# Side-chain chemistry of a minibinder against an addiction module antidote protein

The site on this addiction module antidote protein from Gammaproteobacteria poses a mixed chemical problem: a nonpolar helical surface lies between acidic residues on one side and basic residues on the other. A structure prediction model supplied every structure and binding outcome below, and none was measured in an assay.

Target sequence: MQSPEEVASYLNEALEDGDEALLLVALRRVAKNYPGGIRGLSNDLEMNRSSLNNALAPGGNPTIKTLRKIVDQLGYEIQLVPKQRNDHAEIT

Starting 90-residue minibinder: RRYTFRLPKPSALAKGKRGDSDADAIEVTATASELISIYEQLSRFFRSLRELVRSSGASRPLRRLVLRAEIYMLDGLEDALARVAADAAQ

Structure prediction before any mutation:
Amino acid sequence: MQSPEEVASYLNEALEDGDEALLLVALRRVAKNYPGGIRGLSNDLEMNRSSLNNALAPGGNPTIKTLRKIVDQLGYEIQLVPKQRNDHAEIT
Amino acid sequence: RRYTFRLPKPSALAKGKRGDSDADAIEVTATASELISIYEQLSRFFRSLRELVRSSGASRPLRRLVLRAEIYMLDGLEDALARVAADAAQ
């Protein structure tokens, strides 16, 4: 993983794919580079380590709340962009 | 000393598949040092390929295919490396 912009582009491309398993594996790879790895991330989230591993497994199905917590801790934000708009995507 | 692990077949990657089934995966045997070398080489290859397809204006389907291949291949190799590290610690 490289710069935050490169990581965000990486995750957004996975999201655009529409394959939830791909997104979870992509997040898992990002999480492996978090300080202390998956263990460090689970500690900082105050999550059960098995719960975090299950959420990011290829067959995982995390709740929206869980997904938000993970993404926020990794330093990113989820935004909705209107389909077929090209010039006015909201960015924060 | 030698580790057997599975990687997605090229045909599976071309279809955007992870290679979870025996039909979609190839079995590879390598030493720890060979596995580390394979991982480093493929990491550099996929990073370069992703950058190439972005800079060349490749179509979105092609960029997605490259991204899928990178994610599935490297995640699998990272799991194999974790097994090697666990064995060495035992």

The binder initially engaged the site mainly through its third helix. Its Leu67 and Ile71 lay against the nonpolar patch around target Tyr10 and Leu22, its Arg68 faced target Asp17 and Asp19, and its Asp75, Glu78 and Asp79 faced target Arg28, Arg29 and Lys32. All edits were to the binder, and each variant was made from, and compared with, the best design so far.

## The nonpolar patch

Ser21Gly + Ile71Gly was predicted to improve binding and was carried forward. Ile71 had rested on target Tyr10, Leu22, Val25 and Ala26, whereas glycine offered only a backbone hydrogen bond to Tyr10. Loop position 21 had no stable contact either way. Binder Leu67 now reached target Leu22, but this does not clearly explain the gain.

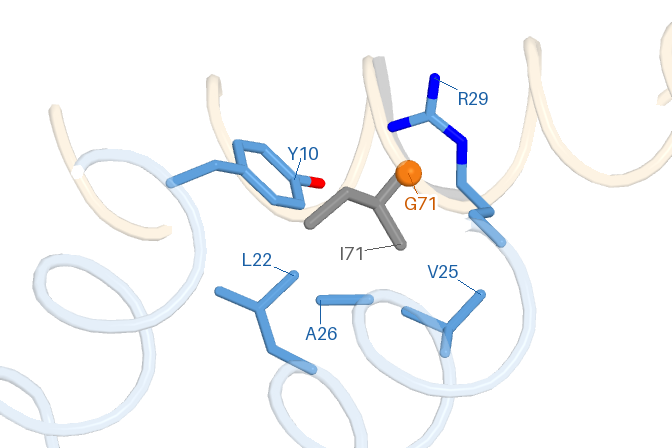
Ile71Gly beside target Tyr10, Leu22, Val25 and Ala26, with the old side chain gray, the new one orange and target residues blue. Each close-up shows one of several predicted models, with close polar atoms joined by dashes; the description keeps to bonds found in a majority of the models.

The calculation favored Phe45Leu + Leu67Phe + Gly71Val, which became the best design so far. Phe67 covered target Ala14 as well as Tyr10, Glu13 and Leu22, and Val71 restored the packing lost with isoleucine, plausibly burying more nonpolar surface. Binder Arg64 and Arg68 also gained salt bridges to target Asp17. Position 45, in the second helix, had no lasting target contact.

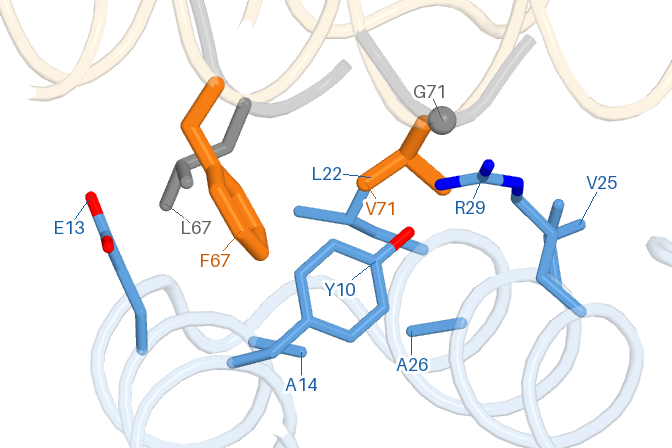
Leu67Phe and Gly71Val with target Tyr10, Ala14, Leu22 and Val25.

Val71Leu + Leu74Glu + Glu78Tyr was predicted to diminish binding sharply. Val71 had occupied the patch, Leu74 had leaned on target Arg29, and Glu78 had paired with target Arg29 and Lys32. The model could not place this variant reliably, so its contacts cannot be interpreted.

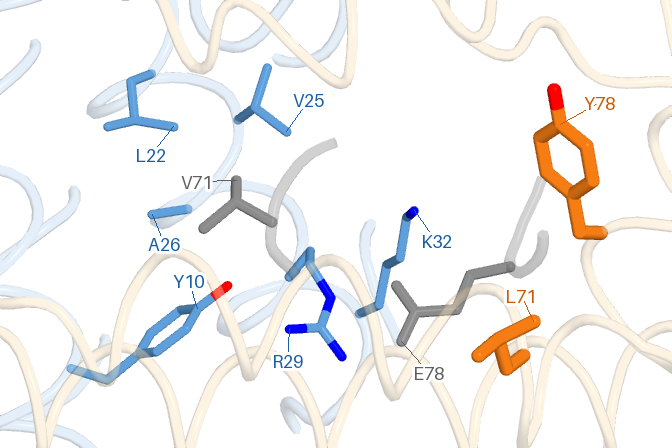
Val71Leu and Glu78Tyr laid onto the earlier design's pose, near target Tyr10, Leu22, Arg29 and Lys32.

Phe67Tyr + Tyr72Asn was strongly disfavored by the calculation. The binder shifted, and Tyr67 hydrogen-bonded to target Glu13 while keeping most of its packing. Asn72 lost the hold that tyrosine had on target Leu22 and Val25, and binder Arg64 and Arg68 left target Asp17. A small polar residue probably covers this nonpolar edge poorly.

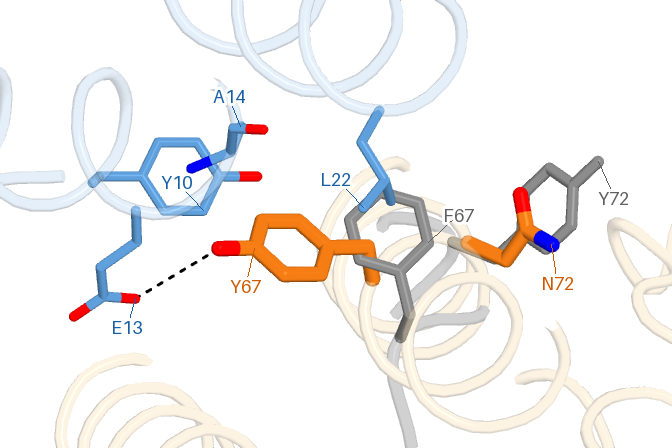
Phe67Tyr and Tyr72Asn with target Tyr10, Glu13, Ala14 and Leu22, the old binder laid onto the new pose.

## The acidic and basic flanks

For Arg63Lys + Arg64Tyr, early in the third helix, the predicted effect was highly deleterious. Arg63 had only grazed target Glu13, and lysine made no stable contact. Tyr64 still lay against target Asp17 but lacked arginine's salt bridge and hydrogen bond to the Asp17 backbone, the likelier source of the loss.

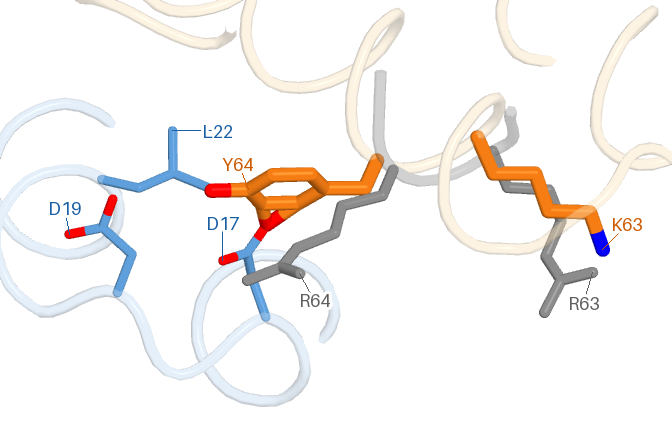
Arg64Tyr and Arg63Lys near target Asp17, Asp19 and Leu22.

Arg50Met + Asp75Thr + Glu78Phe was predicted to impair binding severely. Thr75 and Phe78 retained some packing, but neutral side chains could not replace the carboxylates' salt bridges to target Arg28, Arg29 and Lys32. In the second helix, Met50 only brushed target Glu13, where arginine had lain against target Tyr10.

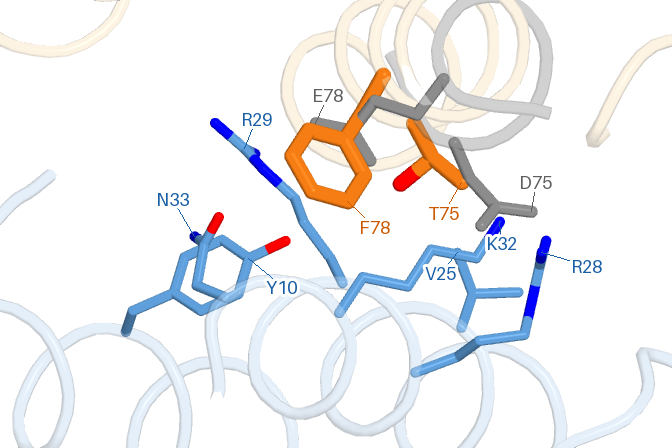
Asp75Thr and Glu78Phe with target Val25, Arg28, Arg29 and Lys32.

## The scaffold and the center of the interface

Leu7Ile + Lys15Ala + Ile36Pro was predicted to be beneficial and was retained. These positions, in the first strand, first helix and second helix respectively, made no persistent target contact before or after. The interface therefore offers no explanation, although an effect on the binder's own fold is possible.

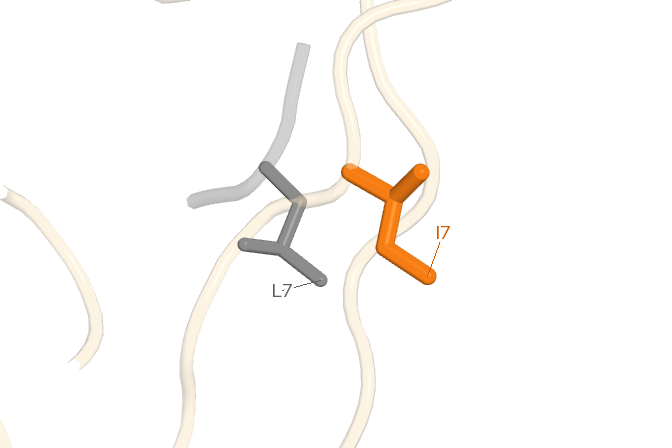
Leu7Ile, with no target residue near enough to draw.

The calculation heavily disfavored Phe67Leu + Leu74Phe. Leu67 kept target Tyr10 and Glu13 but no longer reached Ala14 or Leu22, while Phe74 rested on target Arg29 as leucine had. Reduced coverage of the patch may have contributed, though the edits were not tested separately.

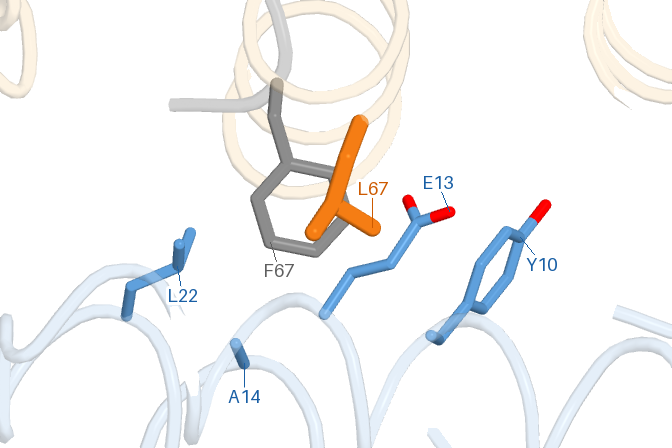
Phe67Leu with target Tyr10, Glu13, Ala14 and Leu22.

Gly21Ser + Glu51Ser was predicted to boost binding and became the best design so far, restoring the original loop serine. Neither position contacted the target stably, but binder Arg50 gained a salt bridge to target Glu13. Removing the adjacent negative charge in the second helix may have freed that arginine.

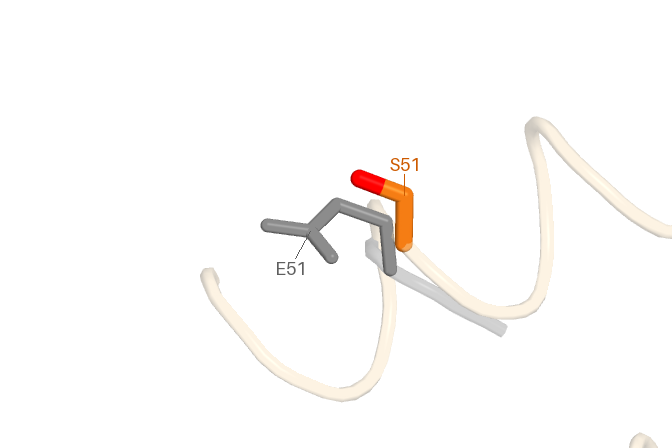
Glu51Ser, with no target residue within drawing range.

With Arg50Ala + Val71Ile, predicted binding was greatly diminished. Alanine gave up both the salt bridge to target Glu13 and the packing on target Tyr10. Ile71, though larger than valine, lost target Ala26, and binder Tyr72 and Asp75 also shed contacts, suggesting that the helix sat less well.

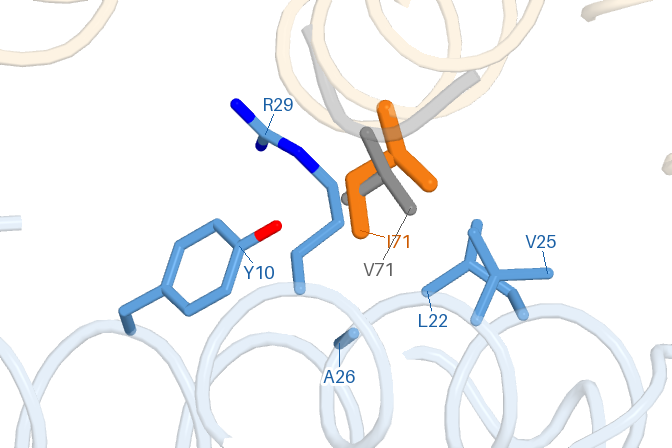
Val71Ile with target Tyr10, Leu22, Val25 and Ala26.

Phe67Lys + Leu74Ala was predicted to be strongly deleterious. Lys67 formed salt bridges with target Glu13 and Asp17 but abandoned Tyr10, Ala14 and Leu22, while Ala74 still touched target Arg29. The new ion pairs apparently did not compensate for the smaller nonpolar surface.

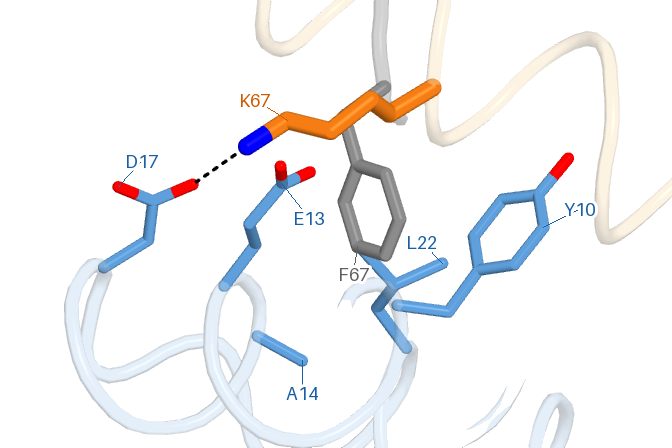
Phe67Lys with target Tyr10, Glu13, Asp17 and Leu22.

Arg47Lys + Arg64Leu + Val71Ala was predicted to impair binding substantially. Lys47, in the second helix, preserved the salt bridge to target Glu6. However, Leu64 could only rest against target Asp17, without arginine's polar bonds, and Ala71 merely skimmed the patch that valine had filled.

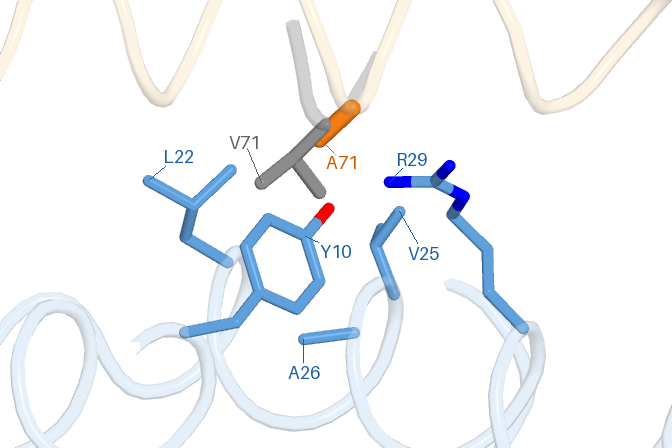
Val71Ala with target Tyr10, Leu22, Val25 and Ala26.

Arg50Leu + Arg64Asn + Val71Asn was also markedly disfavored by the calculation. No dependable binding arrangement emerged. The edits removed the charges that had paired with target Glu13 and Asp17 and put a polar amide at a nonpolar position, any of which could have mattered.

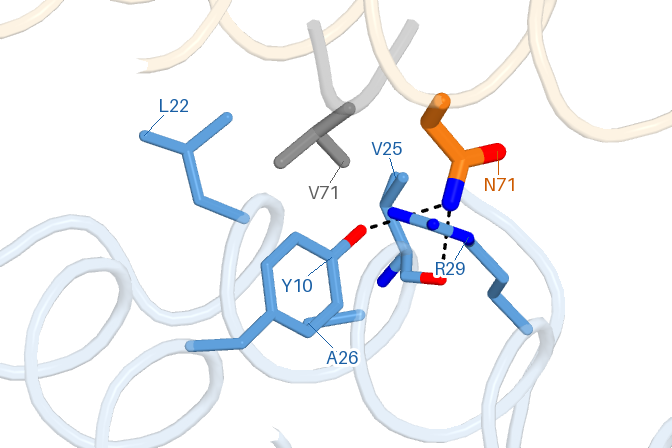
Val71Asn with target Tyr10, Leu22, Val25 and Ala26.

## The charged rims

Leu74Glu + Asp79Trp was predicted to diminish binding considerably. Glu74 added a salt bridge to target Arg29, but Trp79 made only glancing contact with target Arg28, where aspartate had paired with Arg28 and Lys32. Binder Arg68, Val71 and Tyr72 also lost some packing on the patch.

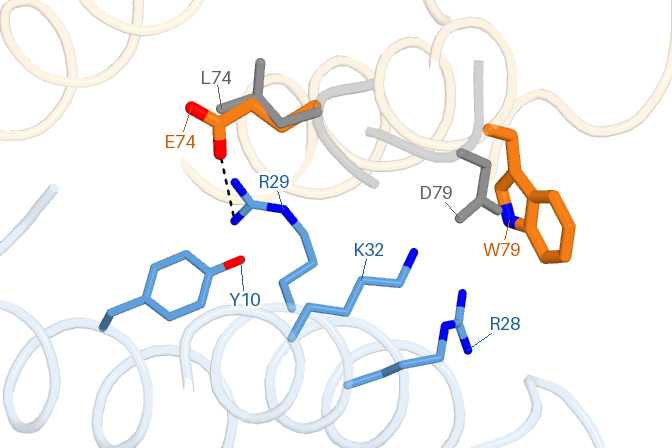
Leu74Glu and Asp79Trp with target Arg28, Arg29 and Lys32.

Arg64Lys + Arg68Lys was predicted to be deleterious. Although both edits conserved charge, neither lysine kept a salt bridge to target Asp17. Lys64 instead hydrogen-bonded to the backbone of target Glu13 and Glu16, and Lys68 remained against target Leu22. Arginine's broad guanidinium group may suit this carboxylate better.

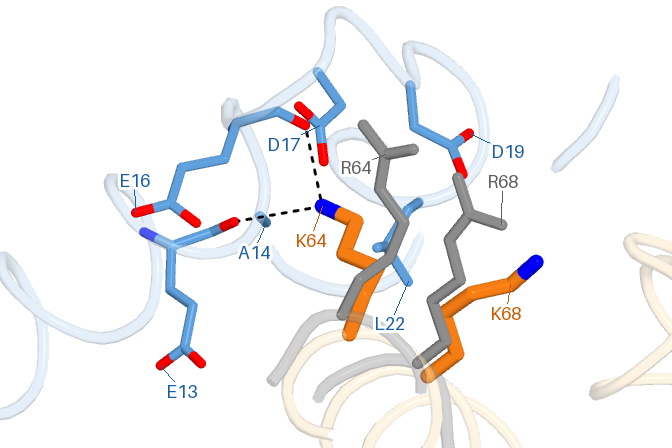
Arg64Lys and Arg68Lys with target Glu13, Glu16, Asp17 and Leu22.

A large impairment of binding was predicted for Arg60Met + Asp75Glu + Asp79Glu. Glu75 kept target Val25 and Arg28 but lost Arg29 and Lys32, and Glu79 lost aspartate's ion pairs entirely, suggesting that length mattered as well as charge. Methionine removed only the marginal contact between third-helix Arg60 and target Glu16.

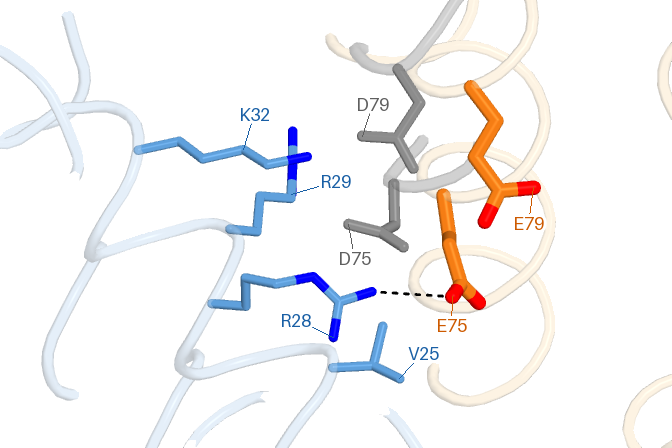
Asp75Glu and Asp79Glu with target Val25, Arg28, Arg29 and Lys32.

The calculation strongly disfavored Arg64Lys + Val71Ile + Asp79Gln. Lys64 kept the hydrogen bond to the target Asp17 backbone but not the salt bridge, and neutral Gln79 let go of target Arg28 and Lys32. Ile71 maintained valine's packing and added a backbone hydrogen bond to target Arg29, so the lost ion pairs seem the likelier cause.

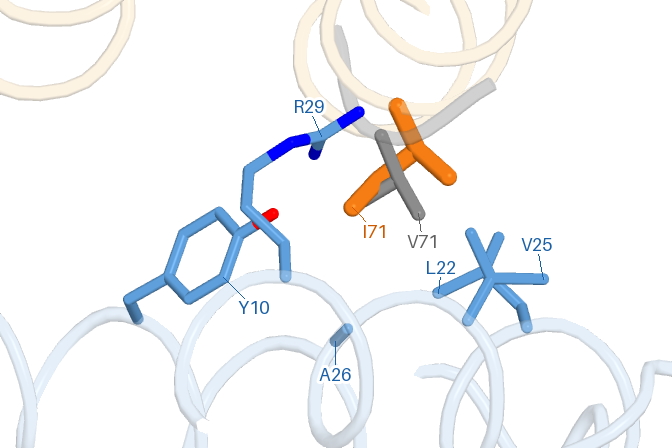
Val71Ile with target Tyr10, Leu22, Val25 and Arg29.

Arg50Lys + Asp79Glu was predicted to impair binding. Lys50 did not sustain arginine's contacts with target Tyr10 and Glu13, and Glu79 paired with target Arg28 but no longer with Lys32. Here too, conserving charge did not conserve the contacts.

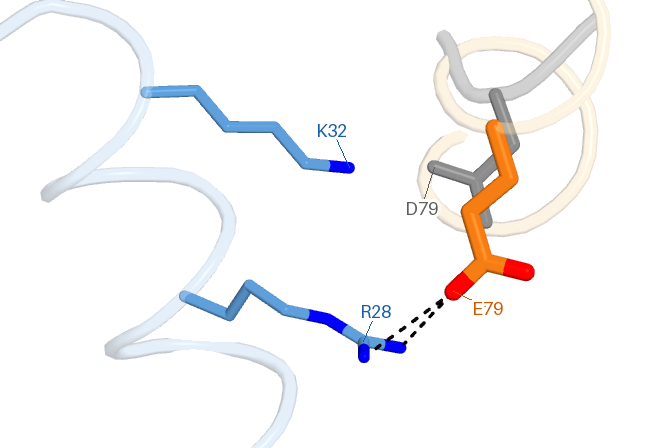
Asp79Glu with target Arg28 and Lys32.

## The complete interface

The best design overall was the one produced by Gly21Ser + Glu51Ser. Relative to the start, it carried Leu7Ile + Lys15Ala + Ile36Pro + Phe45Leu + Glu51Ser + Leu67Phe + Ile71Val. It was predicted to bind far better, and its interface was modelled with confidence.

Its sequence: RRYTFRIPKPSALAAGKRGDSDADAIEVTATASELPSIYEQLSRLFRSLRSLVRSSGASRPLRRLVFRAEVYMLDGLEDALARVAADAAQ

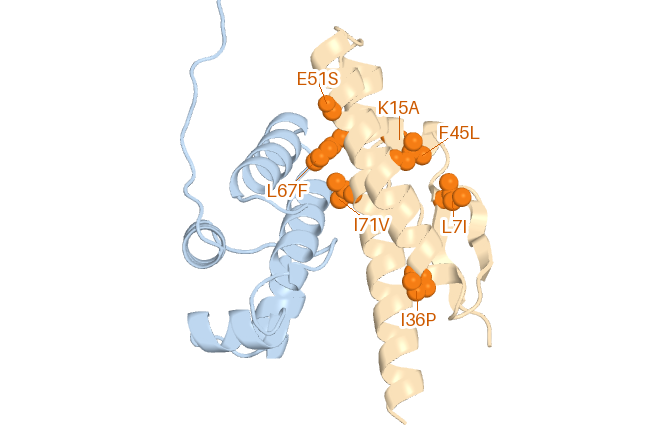
The final complex, with the target pale blue, the binder pale orange and side chains that differ from the start as orange spheres.

Because edits always came in groups, preferences at single positions are inferences. At the center, the predictions favored binder Phe67 across target Tyr10, Ala14 and Leu22, compact nonpolar Val71 against target Tyr10, Leu22, Val25 and Ala26, and aromatic Tyr72 at the edge of that patch. On the acidic flank, they favored arginine at binder positions 50, 64 and 68, facing target Glu13 and Asp17, while either arginine or lysine at 47 could reach target Glu6. On the basic flank, they favored binder Asp75, Glu78 and Asp79 opposite target Arg28, Arg29 and Lys32, with Leu74 against Arg29.

The predictions argued against putting polar side chains on the patch, shrinking Phe67 or resizing Val71 once that pair was in place, and neutralizing the flanking charges. They also discouraged seemingly conservative swaps: lysine for the arginines facing target Glu13 and Asp17, and glutamate for the aspartates facing target Arg28 and Lys32.